# Mutating a minibinder against RecU

The starting design is a helical, 80-residue minibinder that sits on the Holliday junction resolvase RecU from Bacillus. Nothing here has been tested in an assay; the structures and all effects on binding are model predictions.

Target sequence: MKKNNGLSLEHTINKSNEIYKQKSRALITKRSTPIQVLKSKGKQIISGLYAKKSTVDYEGIYNGYAVAFEAKSTINSSSFPLKNIYEHQISYLEQAEKMGALCFFLLEFRTLNIVYLMPFKVVHGYIKRAQQGYRKSIPLNECNLYGYKVCNQKEIPLDYLPYVDELINDQKYS

Starting binder: SEDDEALEAYLAAGPDDPFVRLMSHVGRDPSRRKFRLLRAEGKSRREAKLELAQWAFNSPAVSERDEPQARRDFERIAAQ

A model of the two together, with the target as the first chain:
């Protein structure tokens, strides 16, 4: 792994979420992948399998709304490949959104040091199009059109909540 | 900006207006960004509104479930 001075997207989100918690703005946590224990010795897990994939990595509560999202990164500088967005993630987010949750993806272009908040329905639309034989990626310029560039902040490393506010506003006043 | 205000005026027509309903799929901020681009290309307000509606209808934000209504909304806008 070659990261000279940057934190992983996951670590950056976790830092931001801790600050949100400290400030009582949102309670958003990363869900651990459960491990099915195959072999143990006392309290030590010797071997295990990850349990079934059923949800997304990040869930919580913000301004009375359930929030659910995934975070993904690419080294591609011109488009975001869809191959790393899995069916169980899509299925979960679709159900959650129908039940009133604010659902989205945080998509990082690592070589450009840019993170986009992409509404779930936009990403889902690209997935459906790819299944119909269209392109299997989201072009960078279309992330700029349909998504929100998340700016770095001094206090909050990845301050994505203002763009979640945009989703709330669109839901209420569209 | 004046272009942002013009778009907000179109969006103020109420939730049953076909333009408002169609644009709700992509959201206000993406709509502003696209409207600004169309205006910068020299499109009149009316031309930009129609092209923005076409852009929204063709967008990934319009699901298969919503497509029939979105199509009707776009056709109504185009007929104006």

From binder helix 3, R33 hydrogen-bonds to the backbone of target N144, L145 and G147. D29 and P30 rest against target Y148, and P30 also meets target Y146, as does W55 from helix 4. In the following loop, P60 nestles among target G125, Y126, R129 and Y146, while the backbones of binder N58 and S59 hydrogen-bond to target R129. Further hydrogen bonds join binder E64 to target Q132, and the backbones of binder H25 and R28 to target K121 and D170, respectively.

Each mutant is made from, and compared with, the best design so far, which I call the parent. All mutations are in the binder.

## R33->S

R33->S is predicted to weaken binding greatly. Arginine reaches the backbone of target N144, L145 and G147, whereas serine makes no lasting contact, and binder W55 also loses its hydrogen bond to target Y146. This stretch of RecU ends a helix, where exposed carbonyls welcome a positively charged donor, and serine is probably too short to substitute.

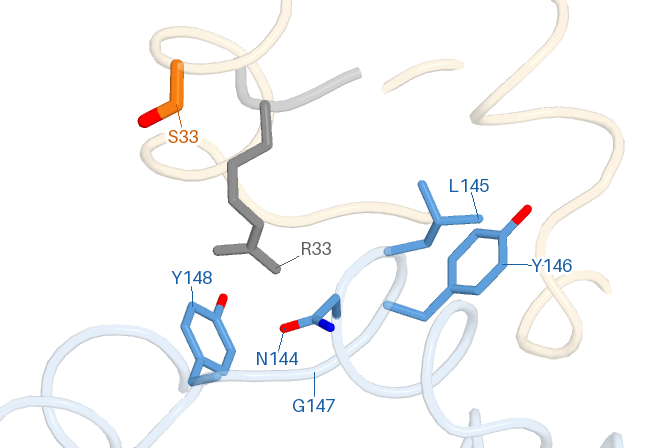
R33->S beside target residues N144 to Y148, with the old side chain in gray, the new one in orange and the target in blue. Only one of the repeated predictions is pictured each time, with dashes for its possible hydrogen bonds; the text counts only contacts that most of the models share.

## M23->L + K49->R

The M23->L + K49->R mutant outperforms the parent in silico. These are conservative swaps in helices 2 and 4, and neither position has a steady contact with RecU before or after. Binder P30 stops touching target Y148, but the contacts do not explain the gain. Both mutations are carried forward.

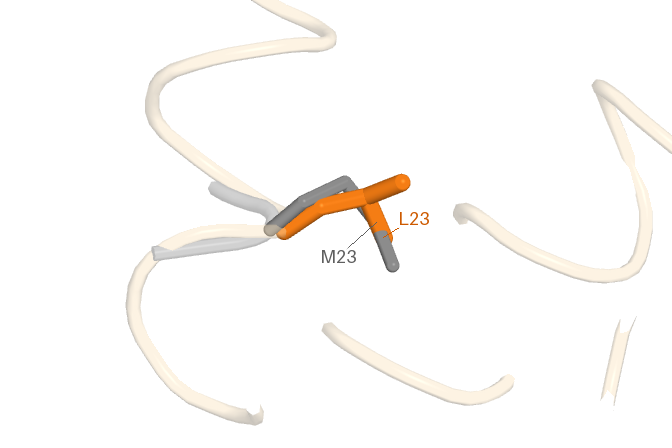
M23->L, with no target residue near enough to be drawn.

## P60->D + A61->L

With P60->D + A61->L, the modelled interface deteriorates sharply, and the binder can no longer be placed reliably. In the parent, P60 fits against target G125, Y126, R129 and Y146, while A61 only grazes target K121 and V122. Aspartate puts a charge where a rigid nonpolar ring sits, and leucine adds branched bulk next door. Either could upset the loop.

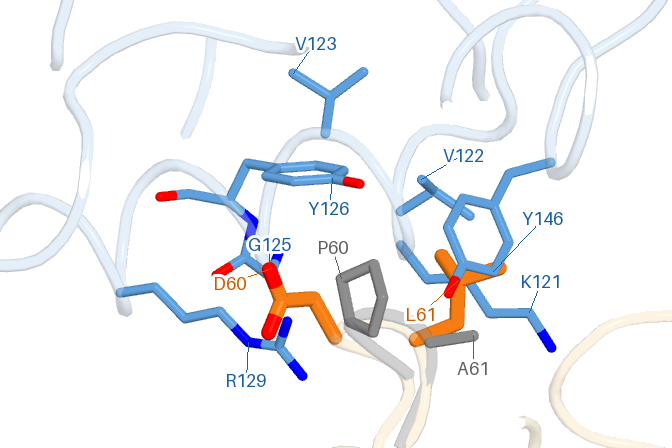
P60->D + A61->L overlaid on the parent's pose, near target K121, V122, G125, Y126, R129 and Y146.

## A61->M

A61->M is predicted to strengthen binding. Where alanine hardly reaches RecU, methionine lies against target K121, V122 and Y146, so its flexible, nonpolar chain plausibly fills unused space. Binder R33 and K34 also settle onto target L145, and binder D29 switches from packing to hydrogen bonding with target Y148. Although the backbone hydrogen bonds of binder H25 and R28 are lost, this mutant becomes the parent.

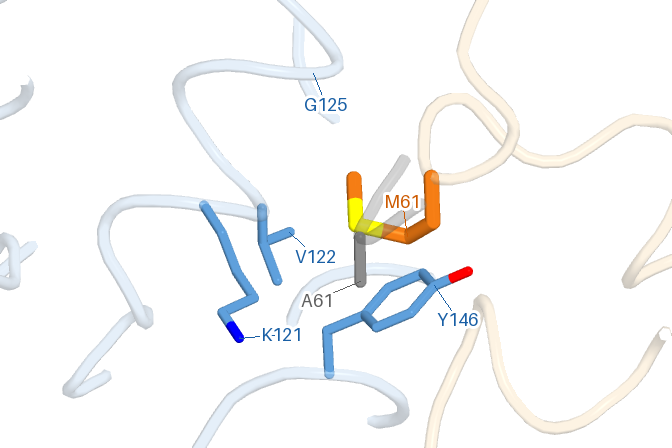
A61->M with target K121, V122, G125 and Y146.

## K34->I + W55->K + E64->L

Together, K34->I + W55->K + E64->L are predicted to be very harmful, leaving no trustworthy binding mode. The parent uses K34 and W55 to cover target L145, and W55 also lies on target Y146 and hydrogen-bonds to target E142. Lysine cannot offer the same broad aromatic face, and leucine cannot make E64's hydrogen bond to target Q132. The share of each mutation is unknown.

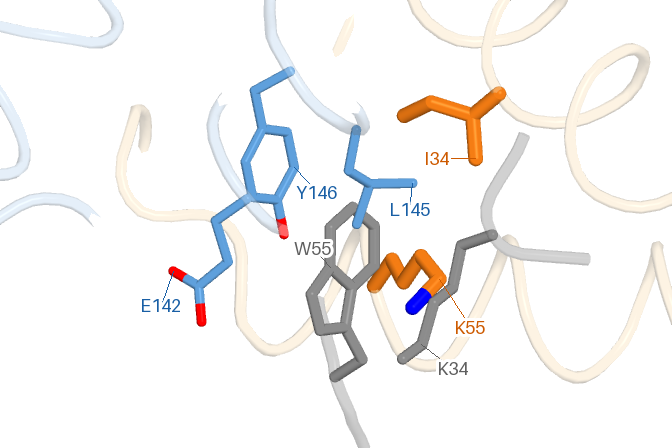
W55->K and K34->I with target E142, L145 and Y146.

## Q80->E

Q80->E is predicted to be harmless, performing about as well as the parent. Neither glutamine nor glutamate engages RecU from the binder's C-terminus, so the added charge presumably has little to act on. The mutation is not kept.

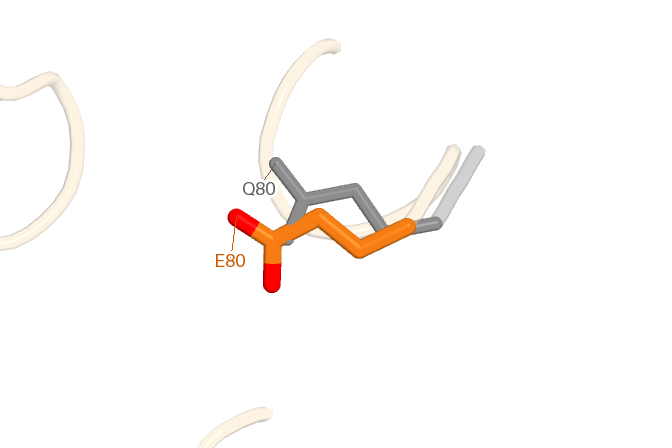
Q80->E, with no target residue within drawing range.

## S59->T

The S59->T mutant underperforms in silico. This loop position keeps its backbone hydrogen bond to target R129, but threonine only leans on target Y146, where serine makes a hydrogen bond. The hydrogen bonds from binder W55 to target E142 and from the binder's V62 backbone to target R129 also go, despite some contacts regained by helix 3. The extra methyl group may nudge a closely fitted loop out of position.

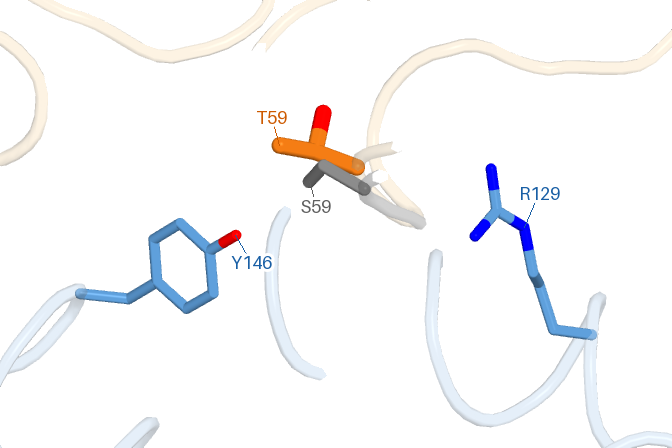
S59->T with target R129 and Y146.

## N58->D + S59->N + F74->L

N58->D + S59->N + F74->L is predicted to weaken binding substantially. Positions 58 and 59 keep their backbone hydrogen bonds to target R129, and N59 still bonds to target Y146. The losses lie nearby: binder W55 and V62 give up their hydrogen bonds, and binder E64 no longer presses against target Q132. Position 74 in helix 5 is outside the interface, though shrinking it could disturb the fold. No single cause stands out.

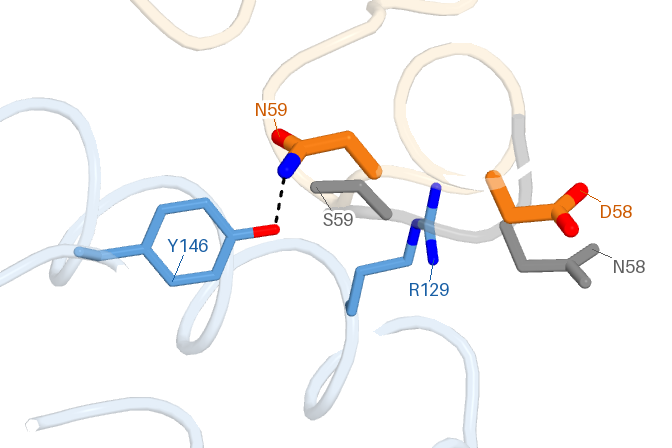
S59->N and N58->D with target R129 and Y146.

## V26->L + K34->R + P60->A

Under V26->L + K34->R + P60->A, the modelled interface deteriorates so badly that the binder's placement is uncertain. In the parent, V26 in helix 2 touches target Y146, K34 touches target L145, and P60 sits on target G125, Y126 and R129. Larger residues at 26 and 34 might crowd the interface, while alanine at 60 gives up both surface and rigidity.

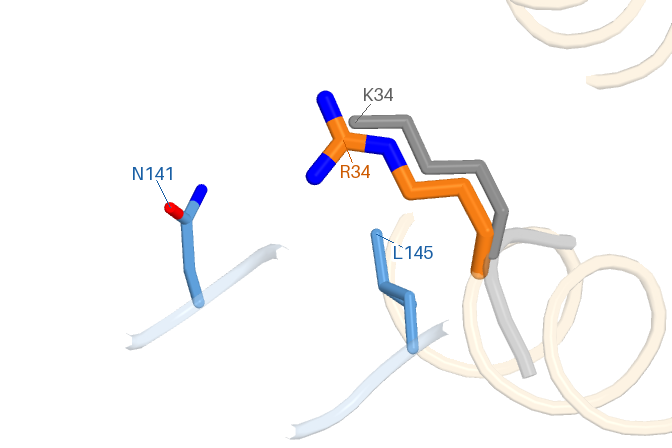
K34->R overlaid on the parent's pose, with target N141 and L145.

## D29->V + R33->L + W55->K

The D29->V + R33->L + W55->K mutant underperforms by a wide margin in silico and has no dependable docked position. Valine removes a negative charge near target E166 and D170, but cannot hydrogen-bond to target Y148. Leucine's side chain cannot bond to the target backbone as R33 does, and lysine replaces the ring covering target L145 and Y146. Given R33->S, losing the arginine is probably part of the problem.

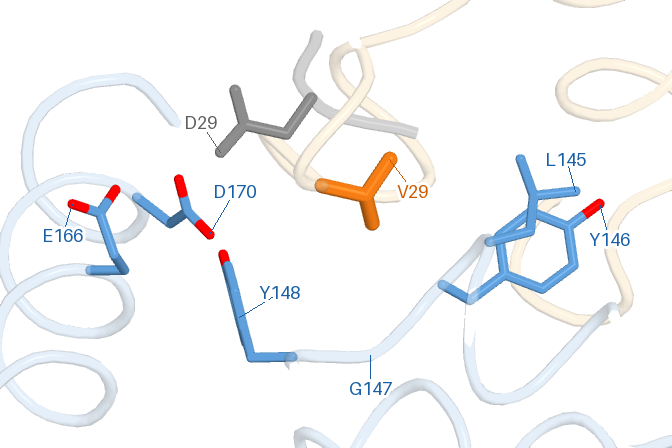
D29->V with target L145 to Y148, E166 and D170.

## P60->D + E64->L

P60->D + E64->L is predicted to be harmful. Aspartate touches target Y126 and R135 but gives up proline's contacts with target G125 and R129, and leucine lets go of target Q132. The loop's contacts rearrange: binder S63 picks up target R129, while binder N58 loses its bond to that arginine and S59 its bond to target Y146. The new arrangement appears to be an incomplete substitute.

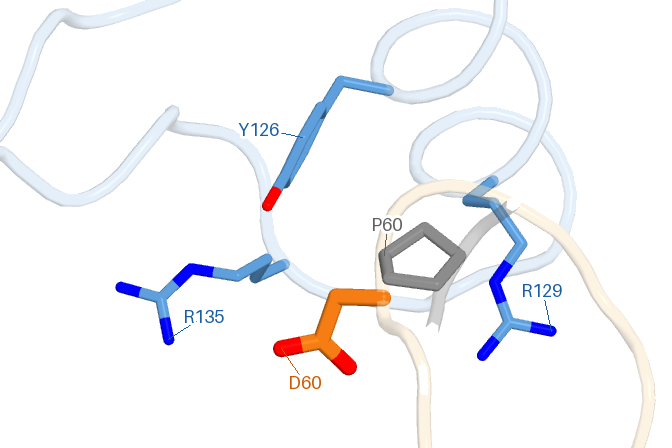
P60->D with target Y126, R129 and R135, the parent overlaid on the mutant's pose.

## D29->E + L37->Q + R65->E

With D29->E + L37->Q + R65->E, the modelled interface improves. In helix 3, L37 only brushes target L145, whereas glutamine's amide hydrogen-bonds to target N141. E29 drops the hydrogen bond to target Y148, but also escapes aspartate's closeness to the acidic target residues E166 and D170. Position 65 has no steady contact in either parent or mutant. The new bond and reduced repulsion are both plausible contributors, though neither is isolated. All three mutations pass into the new parent.

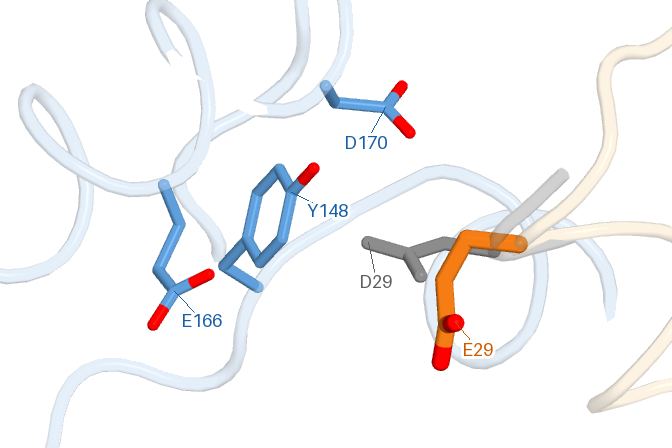
D29->E with target Y148, E166 and D170.

## W55->A + M61->L

W55->A + M61->L is predicted to weaken binding severely. Alanine barely reaches target Y146 and loses tryptophan's contacts with target E142 and L145. Leucine still meets target V122 and Y146, but not K121. Binder K34, Q37 and S59 lose interactions too, which suggests that removing this much side chain loosens the surrounding interface.

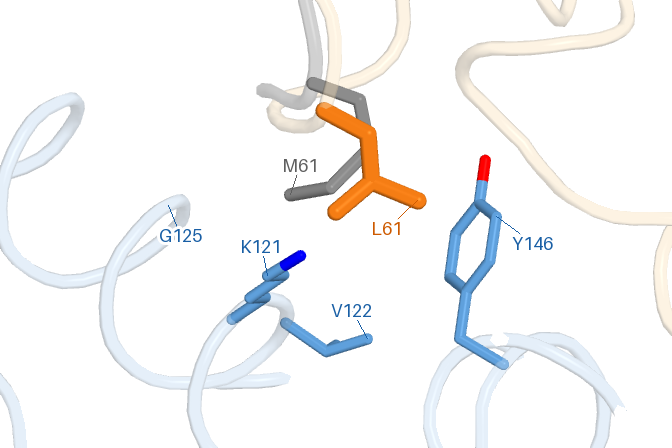
M61->L with target K121, V122, G125 and Y146.

## V62->W

In silico, V62->W heavily underperforms the parent. Valine contributes through its backbone, which hydrogen-bonds to target R129, and with tryptophan only a glancing contact remains. The bulky ring probably shifts the loop. A position that binds through its backbone can still be sensitive to the side chain it carries.

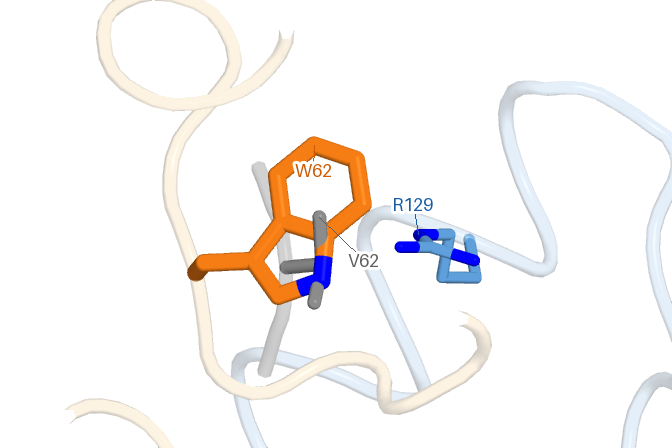
V62->W with target R129.

## K34->T + S59->N

The pair K34->T + S59->N is predicted to be highly harmful, and no convincing complex emerges. Threonine is probably too short to lie on target L145 as lysine does, and it is less comfortable in a helix. Asparagine enlarges the loop residue that bonds to target R129 and Y146. An earlier mutant with S59->N stays docked, although it also fares poorly, so that mutation alone may not explain the uncertain placement.

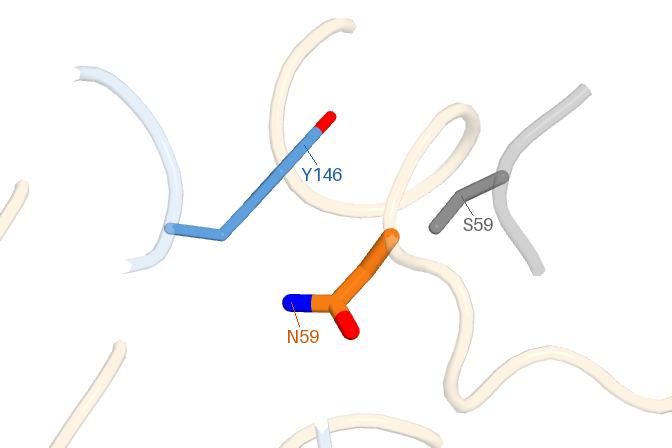
S59->N with target Y146.

## W55->F + S59->N

The modelled interface deteriorates drastically with W55->F + S59->N, leaving the binder's position unresolved. Phenylalanine is aromatic, but it offers less surface to target L145 and Y146 and lacks the indole NH that can bond to target E142. Because S59->N comes with it, this does not tell us whether phenylalanine alone is tolerated.

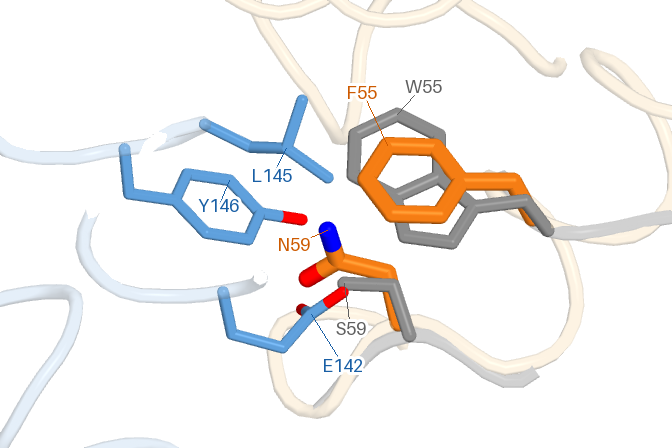
W55->F + S59->N overlaid on the parent's pose, with target E142, L145 and Y146.

## P30->F + W55->K + E64->S

P30->F + W55->K + E64->S is predicted to weaken binding a great deal. F30 touches target Y146 as proline does. K55 lies on target L145 and makes a backbone hydrogen bond with target Y146, but the bond to target E142 is gone despite the complementary charge. S64 scarcely reaches target Q132. Binder V26, R33 and Q37 also lose contacts, hinting that helices 2 and 3 sit differently. Added packing on target Y146 from the loop does not seem to compensate.

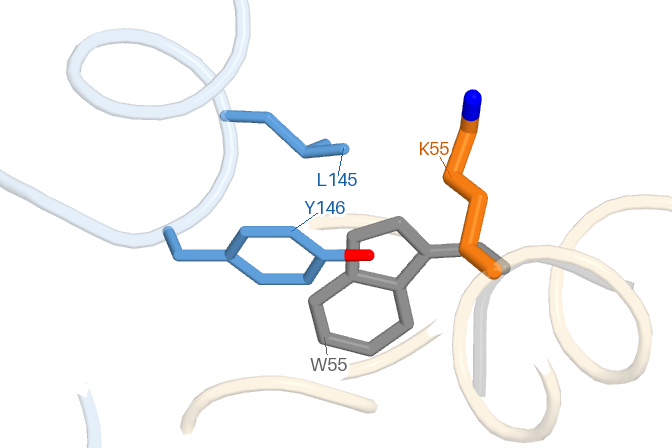
W55->K with target L145 and Y146, the parent overlaid on the mutant's pose.

## E29->T + R33->F

The E29->T + R33->F mutant underperforms badly in silico and cannot be docked with confidence. E29 has no steady contact to lose, so suspicion falls on position 33. A phenyl ring supplies bulk but no donors for the backbone of target N144, L145 and G147, which fits the other replacements of this arginine.

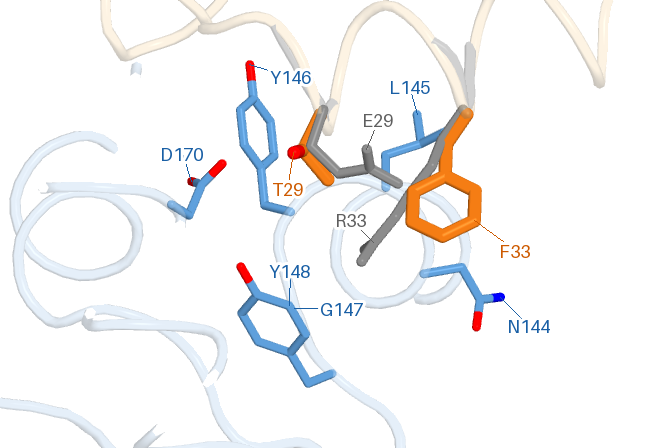
R33->F and E29->T overlaid on the parent's pose, with target N144 to Y148 and D170.

## The resulting design and what RecU wants

The best design carries M23->L + D29->E + L37->Q + K49->R + A61->M + R65->E. It far outperforms the starting design in silico, and its interface is predicted with confidence.

Final binder: SEDDEALEAYLAAGPDDPFVRLLSHVGREPSRRKFRQLRAEGKSRREARLELAQWAFNSPMVSEEDEPQARRDFERIAAQ

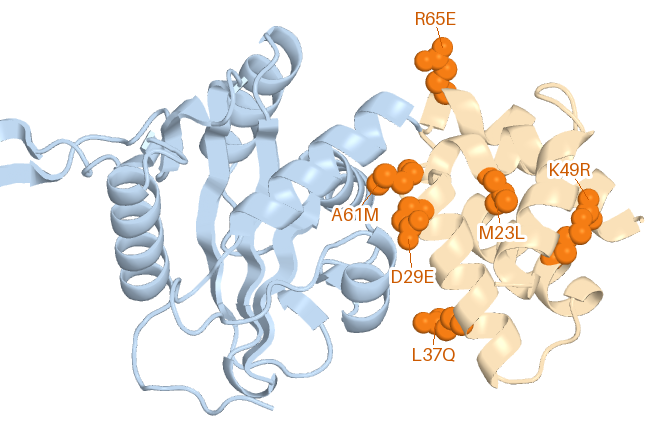
The whole final complex, with RecU in pale blue, the binder in pale orange and side chains that differ from the start as orange spheres.

The predictions favor a binder that covers target L145 and Y146 and surrounds them with hydrogen bonds. Binder V26, P30, K34 and W55 provide much of that cover, with tryptophan also bonding to target E142. Every mutant lacking W55 fares much worse, though none changes it alone. Single mutations give firmer support for arginine at binder position 33, capping the target helix, and for methionine at 61, reaching target K121, V122 and Y146.

The binder's loop region should present the backbones of N58, S59 and V62 to target R129. The favored side chains there are a small serine at 59, a compact valine at 62 and, judging from combined mutations, proline at 60. At the rim, polar Q37 and E64 suit target N141 and Q132.

The predictions argue against removing R33's hydrogen-bond donors, replacing W55 or P60, and adding bulk at binder positions 59 or 62. More tentatively, they favor keeping acidic side chains clear of target E166 and D170.